Reshaping a nanobody against an F-box domain-containing protein

The target, a protein from Rotaria sp. Silwood2 or perhaps one domain of it: MNSLESLHISDTPSDILIPVLIKLAGLPRLFSLSICTFKTFKHLHEIYQLILALPNLKSSKISGYSNKSLIQLPMATNEQRSTIEYFSTDHHLTLKQLVAFLSYTPQLRRLYHAHTDLDTNFCGKF

The starting nanobody: QVQLQESGGGLVQAGGSLRLSCTVSGRISSAYGIGWFRQAAGKGREFVAAMNSDGSIIYHTDSVKGRFTISKDSAKNTMYLQMNSLKPEDTAVYYCAHVAILSGSISVDNVVNWGQGTQVTVSS

Here is the predicted structure of the unmutated complex.
């Protein structure tokens, strides 16, 4: 699987998703990762940490429902810098969370941040 | 992919000491680290000890706490497992592993990839 460049994961529970994300760190050419679900993410902070730690990732999209207390990112150290250039999420990020996220993404070129209430979810719209 | 090569296994008397080395090539991201697992004959692989990429977080399983110490030499890209006060129950193949360090619990489910393993035999 060393040549896999893009992966789309849909409707996978967090307790299965997290071990999968861990294994993706072994893929040297994974440049694009899209994750979506019609359910509420559990362990969203761990999912973000794993995505930000993937070693060659350029583009990522994460879509699903969250409650408002799930994303807790400390400011990044120099060793925590991601290669991500394009990121899309429908999760609400406070200003503090956005500043923290940006500290991980010094190469970021585009950020799409759509506020969602009840039914706005990227997974169903593509 | 991170490449891992263990060395330092061998035969040792109970109460003795042994130091395992793991040479690491490739880049380790901040959510990850290097860990040691072991597999006794007829059993599954179990977690022994791990350290995150910058050495700020260290874990040991309860049965080796106080006897085994994990350390690294960043200049040589080498991780060490110092094993003191060895018991026959410590007899196993020891594996170095690239592991995710996100929660306090580390198991085989956290492993990205494995080294080849090195045999440690503790005689009574």
């Amino acid at each position: 699987m060393n040549s896999l460049e893009s992966l789309h994961i849909s409707d996978t529970p967090s307790d299965i998703l997290i071990p999968v994300l861990i294994k993706l760190a072994g893929l040297p050419r994974l440049f694009s990762l899209s994750i979506c679900t019609f359910k509420t993410f559990k362990h969203l902070h761990e999912i973000y940490q794993l995505i930000l730690a993937l070693p060659n990732l350029k583009s990522s999209k994460i879509s699903g429902y969250s409650n408002k207390s799930l994303i807790q990112l400390p400011m990044a150290t120099n060793e925590q810098r991601s290669t991500i250039e394009y990121f899309s999420t429908d999760h609400h990020l406070t200003l503090k969370q956005l500043v923290a996220f940006l500290s991980y993404t010094p190469q970021l070129r585009r950020l799409y941040h759509a506020h969602t209430d009840l039914d706005t979810n990227f997974c169903g719209k593509f | 992919q991170v490449q891992l090569q263990e060395s330092g296994g061998g035969l040792v008397q109970a109460g003795g000491s042994l130091r395992l080395s793991c040479t690491v090539s490739g880049r380790i991201s901040s959510a990850y680290g290097i860990g040691w697992f072991r597999q006794a004959a007829g059993k599954g692989r179990e977690f022994v000890a791990a350290m995150n990429s910058d050495g700020s977080i260290i874990y040991h399983t309860d049965s080796v706490k106080g006897r085994f110490t994990i350390s690294k030499d960043s200049a040589k890209n080498t991780m060490y497992l110092q094993m003191n006060s060895l018991k026959p129950e410590d007899t196993a193949v020891y594996y170095c592993a690239h592991v995710a360090i996100l929660s306090g619990s580390i198991s085989v489910d956290n492993v990205v990839n494995w080294g080849q393993g090195t045999q440690v035999t503790v005689s009574s």

The site spanned two helical stretches of the target, I18 to G26 and E46 to A53, and nearby loops carrying P28, P55, E79 and Q80. Initially, the binder's CDR1 loop lay against A25, A53 and Q80, CDR2 approached E79, and CDR3 met I22, K23, A25 and L50. Numbering is sequential along each chain, and substitutions always concern the binder. All structures and outcomes here were computed predictions, untested by experiment.

The first step combined D54->M and L102->F. D54 had sat near the target's like-charged E79, and L102 against its L50. Edited this way, the binder was predicted to bind less strongly than the start. No reliable pose emerged to show why, and the pair was dropped.

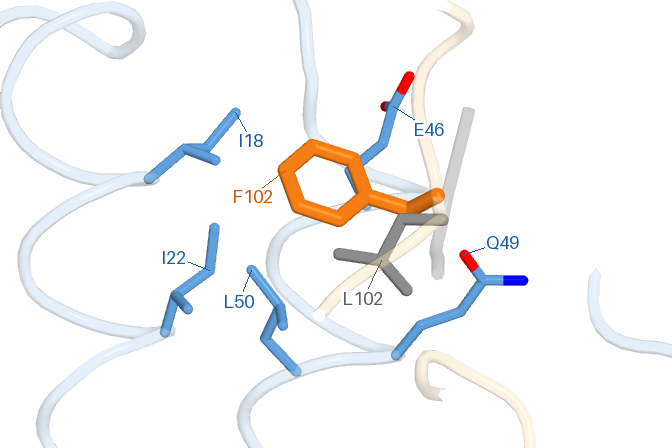
L102->F is shown near E46 and L50, with the old side chain gray, the new one orange and target residues blue. Here and below, any dashes link polar atoms that lie close in one sampled model; the discussion ignores those that don't recur across predictions.

The second step tried L102->V, at the contact with target L50, and S103->R, where serine grazed target E46. Put simply, the binder was expected to stick about as before. V102 reached both L50 and E46, and R103 leaned on E46 without a salt bridge. The added contact brought no clear gain, so the starting design stayed.

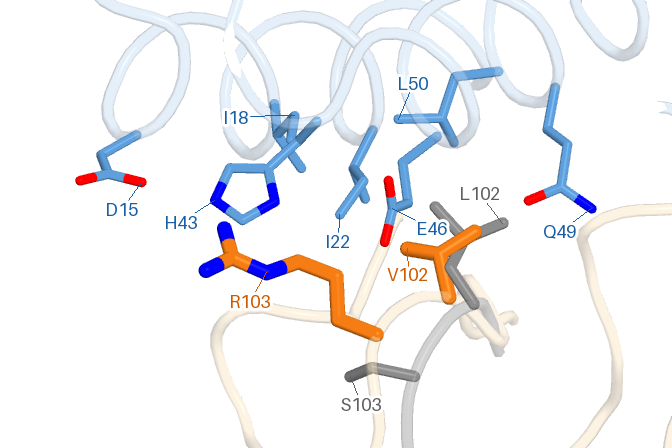
L102->V and S103->R are shown near target E46, Q49 and L50.

Next came A31->I and I57->T. A31 had only brushed target Q49 and A53, while I57 had no lasting partner. The variant's predicted affinity was higher, and it became the best design so far. I31 rested on target L50 and A53, binder S30 gained a hydrogen bond to Q80, and binder D109 met P19, although binder S29 and Y32 let go of A53. The larger hydrophobic side chain plausibly filled space along the helix, but its effect was not separated from that of T57.

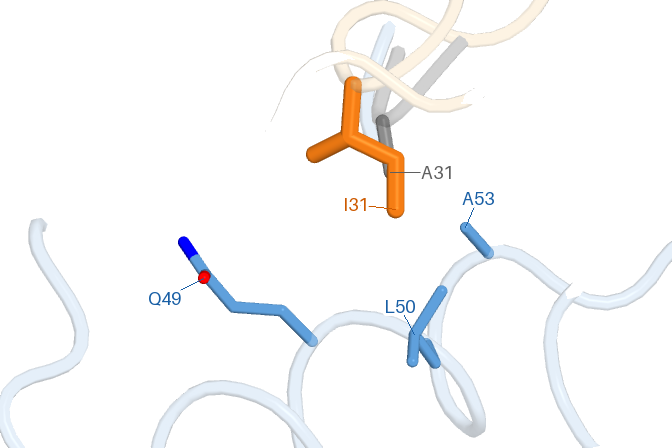
A31->I is shown beside target Q49, L50 and A53.

The fourth step paired Y32->W with V111->L. Y32 had lain against target A25, and the backbone of V111 had hydrogen-bonded to target K23. Incorporating both sharply reduced predicted affinity. The variant could not be placed reliably, so crowding by either larger side chain was only a guess.

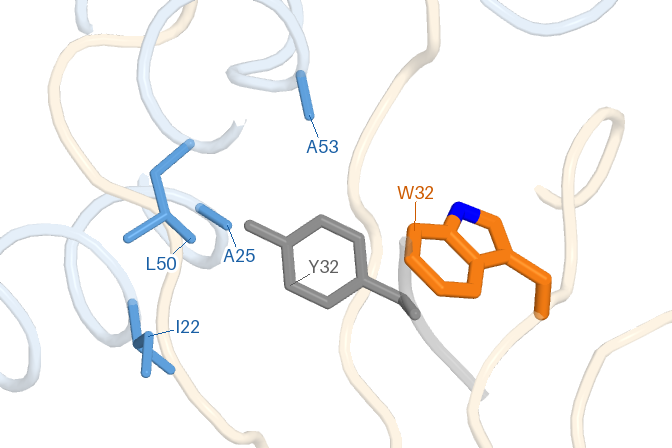
Y32->W is laid onto the earlier pose near target I22, A25 and A53.

The fifth step made I31->T, at the contact with target L50 and A53, and V111->P, at the bond to target K23. So edited, the binder was expected to bind less strongly than the best design so far. P111 kept the backbone bond, but T31 held only A53. Binder Y32 regained A53, and D109 left target P19. Trading hydrophobic contact for a smaller, polar side chain may have hurt, as may proline's constraint on CDR3.

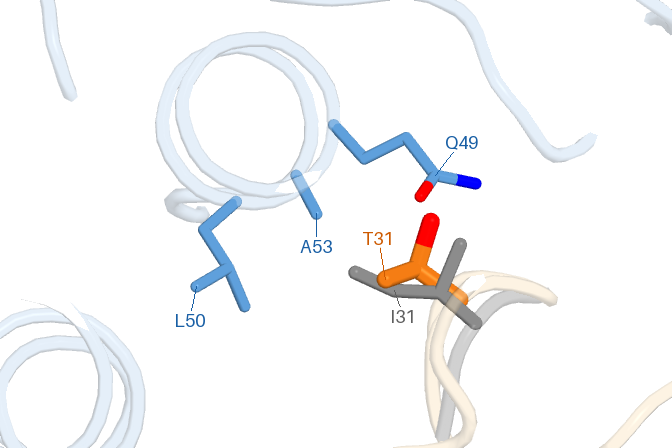
I31->T is shown beside target Q49, L50 and A53.

The sixth step joined T57->E, at a position without steady contact, to V112->A, where valine had touched target I22 and A25. In short, modelled binding was about as tight as before, and neither was kept. E57 found no partner, and A112 merely skimmed target I22 and K23. Binder I31 lost A53, Y32 lost A25, and L102 shifted from L50 to E46. Valine's bulk at 112 thus seemed dispensable.

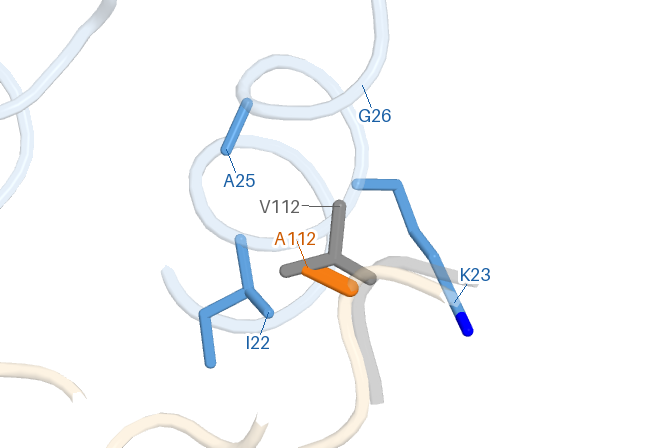
V112->A is shown near target I22, K23 and A25.

In the seventh step, S30->T and V111->D altered the residues hydrogen-bonded to target Q80 and K23, respectively. This variant's computed affinity was far lower than that of the best design so far. It had no dependable pose, and so offered no evidence that aspartate could pair with the nearby lysine.

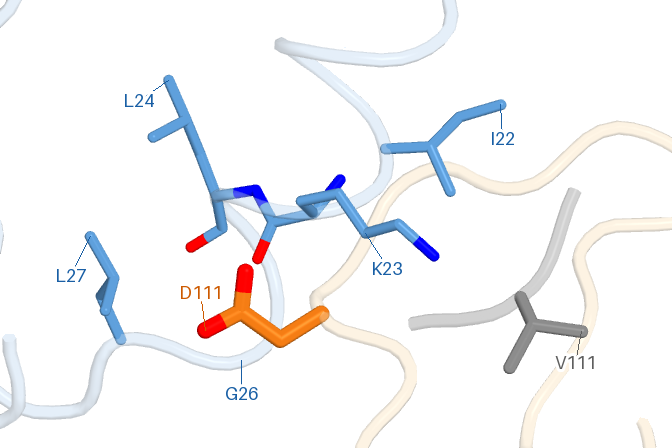
V111->D is laid onto the earlier pose near target I22, K23 and G26.

The eighth step changed the same partners of Q80 and K23 through S30->N and V111->W. Incorporating these greatly reduced predicted affinity. The binder took a different pose, with N30 lacking steady contact and W111 against target R110, outside the original site. Perhaps the original arrangement could not accommodate one or both replacements.

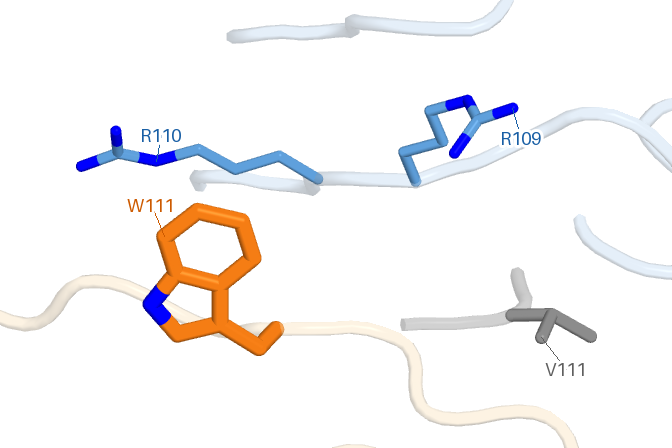
V111->W is shown near target R109 and R110, with the old binder laid onto the new pose.

The ninth step brought S30->I and A100->N. S30 had bonded to target Q80, and A100 had nestled against target I22. With these substitutions, the binder was predicted to bind much less strongly. No trustworthy pose remained. Isoleucine lacks serine's hydroxyl, and asparagine would put a polar group beside a hydrophobic one, so either could have been responsible.

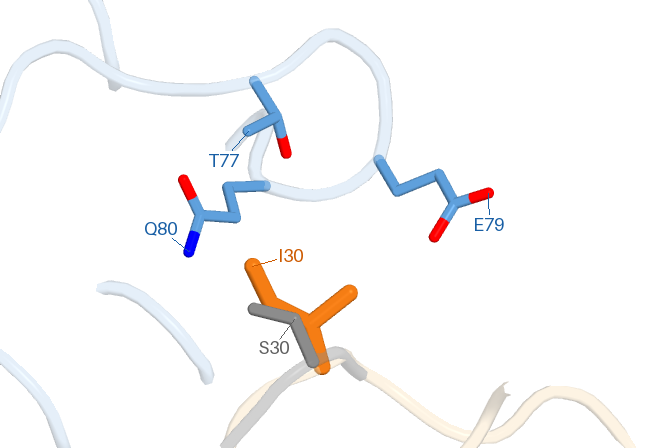
S30->I is laid onto the earlier pose near target T77, E79 and Q80.

The tenth step tried A100->L and D109->W, whose original side chains met target I22 and P19, respectively. Put simply, the binder was expected to stick far less tightly. Its placement was uncertain, though one reading was that this hydrophobic patch lacked room for larger groups.

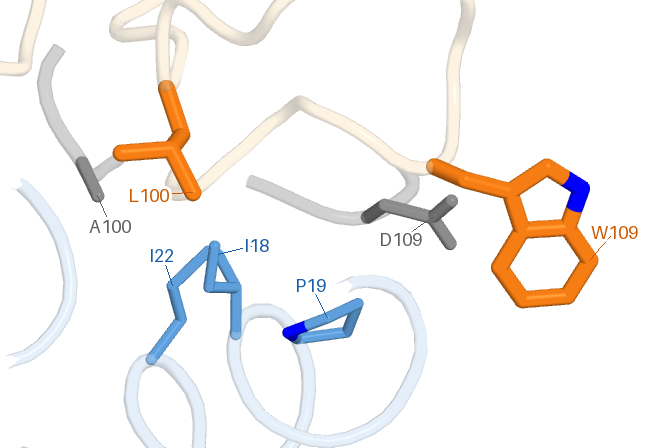
D109->W and A100->L are shown near target I18, P19 and I22.

The eleventh step introduced S29->R and S53->R. S29 had only grazed target A53, and binder S53 had no stable contact. The variant's predicted affinity was higher, and both were carried forward. R29 lay on A53 and hydrogen-bonded to the backbone of target L52, Q80 and R81, while R53 formed a salt bridge with target E79. Binder L102 lost L50. The long, positive side chains probably reached polar partners that serine could not, though their shares of the gain were unknown.

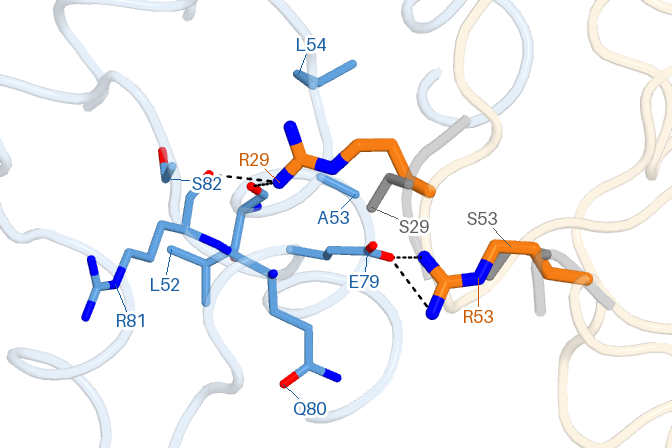
S29->R and S53->R are shown near target L52, A53, E79, Q80 and R81.

The twelfth step made R29->L and V112->S. R29 had held those backbone bonds, and V112 had covered target I22 and A25. Incorporating the pair boosted predicted affinity, giving a new best design so far. L29 settled on target P55, and S112 retained I22. Binder Y32 gained L50, while I31 lost A53. Arginine's bonds were evidently replaceable, perhaps because burying leucine against proline avoids the cost of stripping water from a charge.

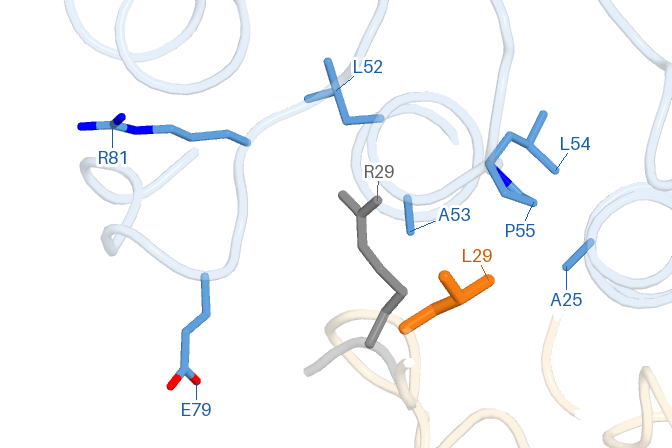
R29->L is shown near target L52, A53 and P55.

The thirteenth step combined A100->T, against target I22, with V108->A, where the backbone bonded to target K23. Edited thus, the binder was predicted to bind far less strongly. Both contacts survived, but binder S103 lost the hydrogen bonds it had by then formed with target E46. Binder Y32 left L50, although I31 regained A53 and L102 regained L50. Either substitution may have shifted CDR3, with the cost appearing elsewhere along the loop.

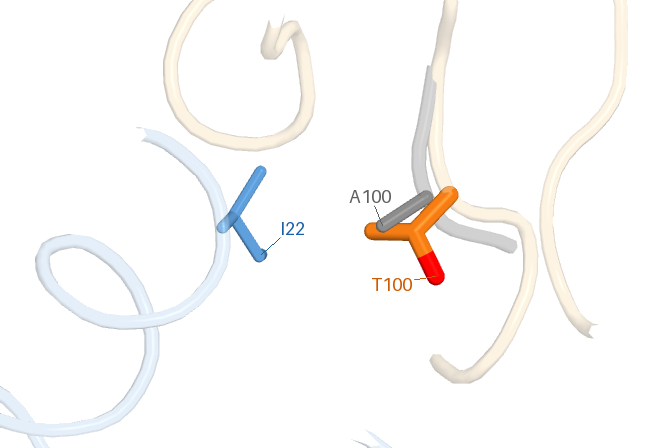
A100->T is shown beside target I22.

In the fourteenth step, L29->F and S112->I replaced the residues resting on target P55 and I22. In short, modelled binding was much weaker than for the best design so far. Extra bulk was a possible cause, but there was no convincing pose to confirm it.

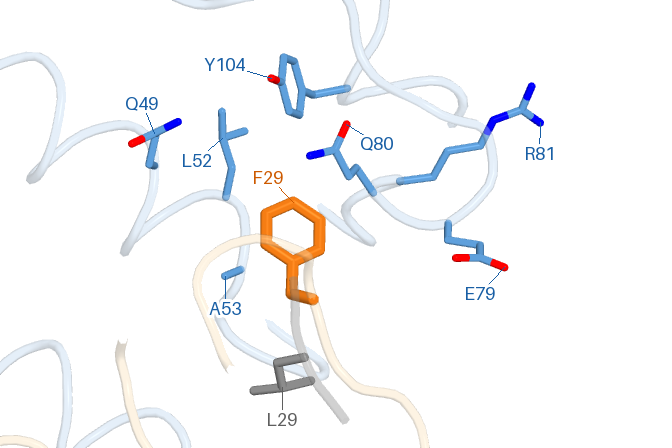
L29->F is shown near target L52, A53, Q80 and Y104.

The fifteenth step paired Y32->R with S103->N. Y32 had touched target A25 and L50, and S103 had bonded to target E46 through both backbone and side chain. This variant's computed affinity was far lower. No secure pose resulted. A charge may have suited tyrosine's nonpolar surroundings poorly, or asparagine may have disturbed the bonds to E46.

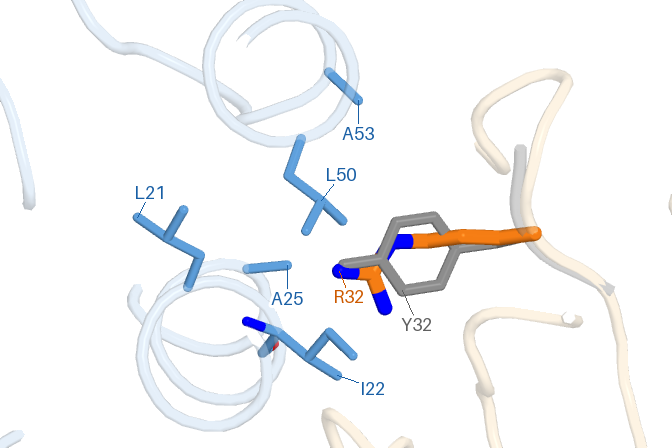
Y32->R is laid onto the earlier pose near target I22, A25 and L50.

The best design overall came from the twelfth step and carried S29->L, A31->I, S53->R, I57->T and V112->S. It was predicted to bind far better than the start, with moderate confidence in its interface.

Its sequence was: QVQLQESGGGLVQAGGSLRLSCTVSGRILSIYGIGWFRQAAGKGREFVAAMNRDGSTIYHTDSVKGRFTISKDSAKNTMYLQMNSLKPEDTAVYYCAHVAILSGSISVDNVSNWGQGTQVTVSS

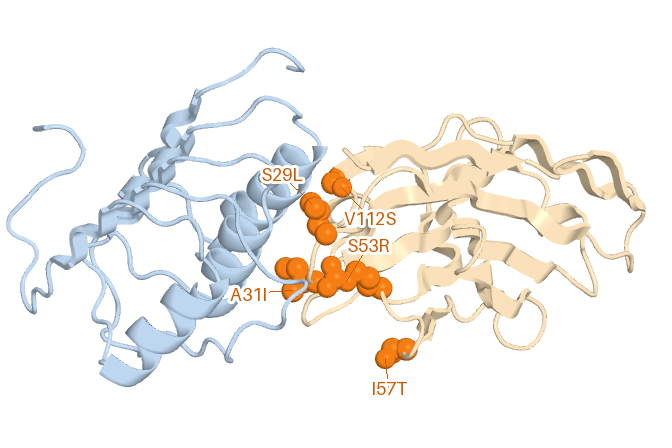
The final complex is shown with the target pale blue, the binder pale orange and the side chains that differ from the start as orange spheres.

Taken together, the predictions favored hydrophobic contact from the binder's CDR1: leucine at 29 on target P55, isoleucine at 31 on Q49 and L50, and tyrosine at 32 on A25 and L50. Around this they favored polar anchors, with binder R53 paired to target E79, binder S103 bonded to target E46, and the backbone at 108 and 111 bonded to target K23. Small side chains suited position 30, beside target Q80, and positions 100 and 112, beside target I22. Binder D109 and framework Q1 completed the interface at target P19 and P28.

The predictions argued against enlarging binder positions 30, 100 or 112, or replacing Y32 or V111. Since every step changed two residues, these warnings rested on pairs of substitutions, and were firmest at 30, 100 and 111, where several different replacements all accompanied weaker predicted binding.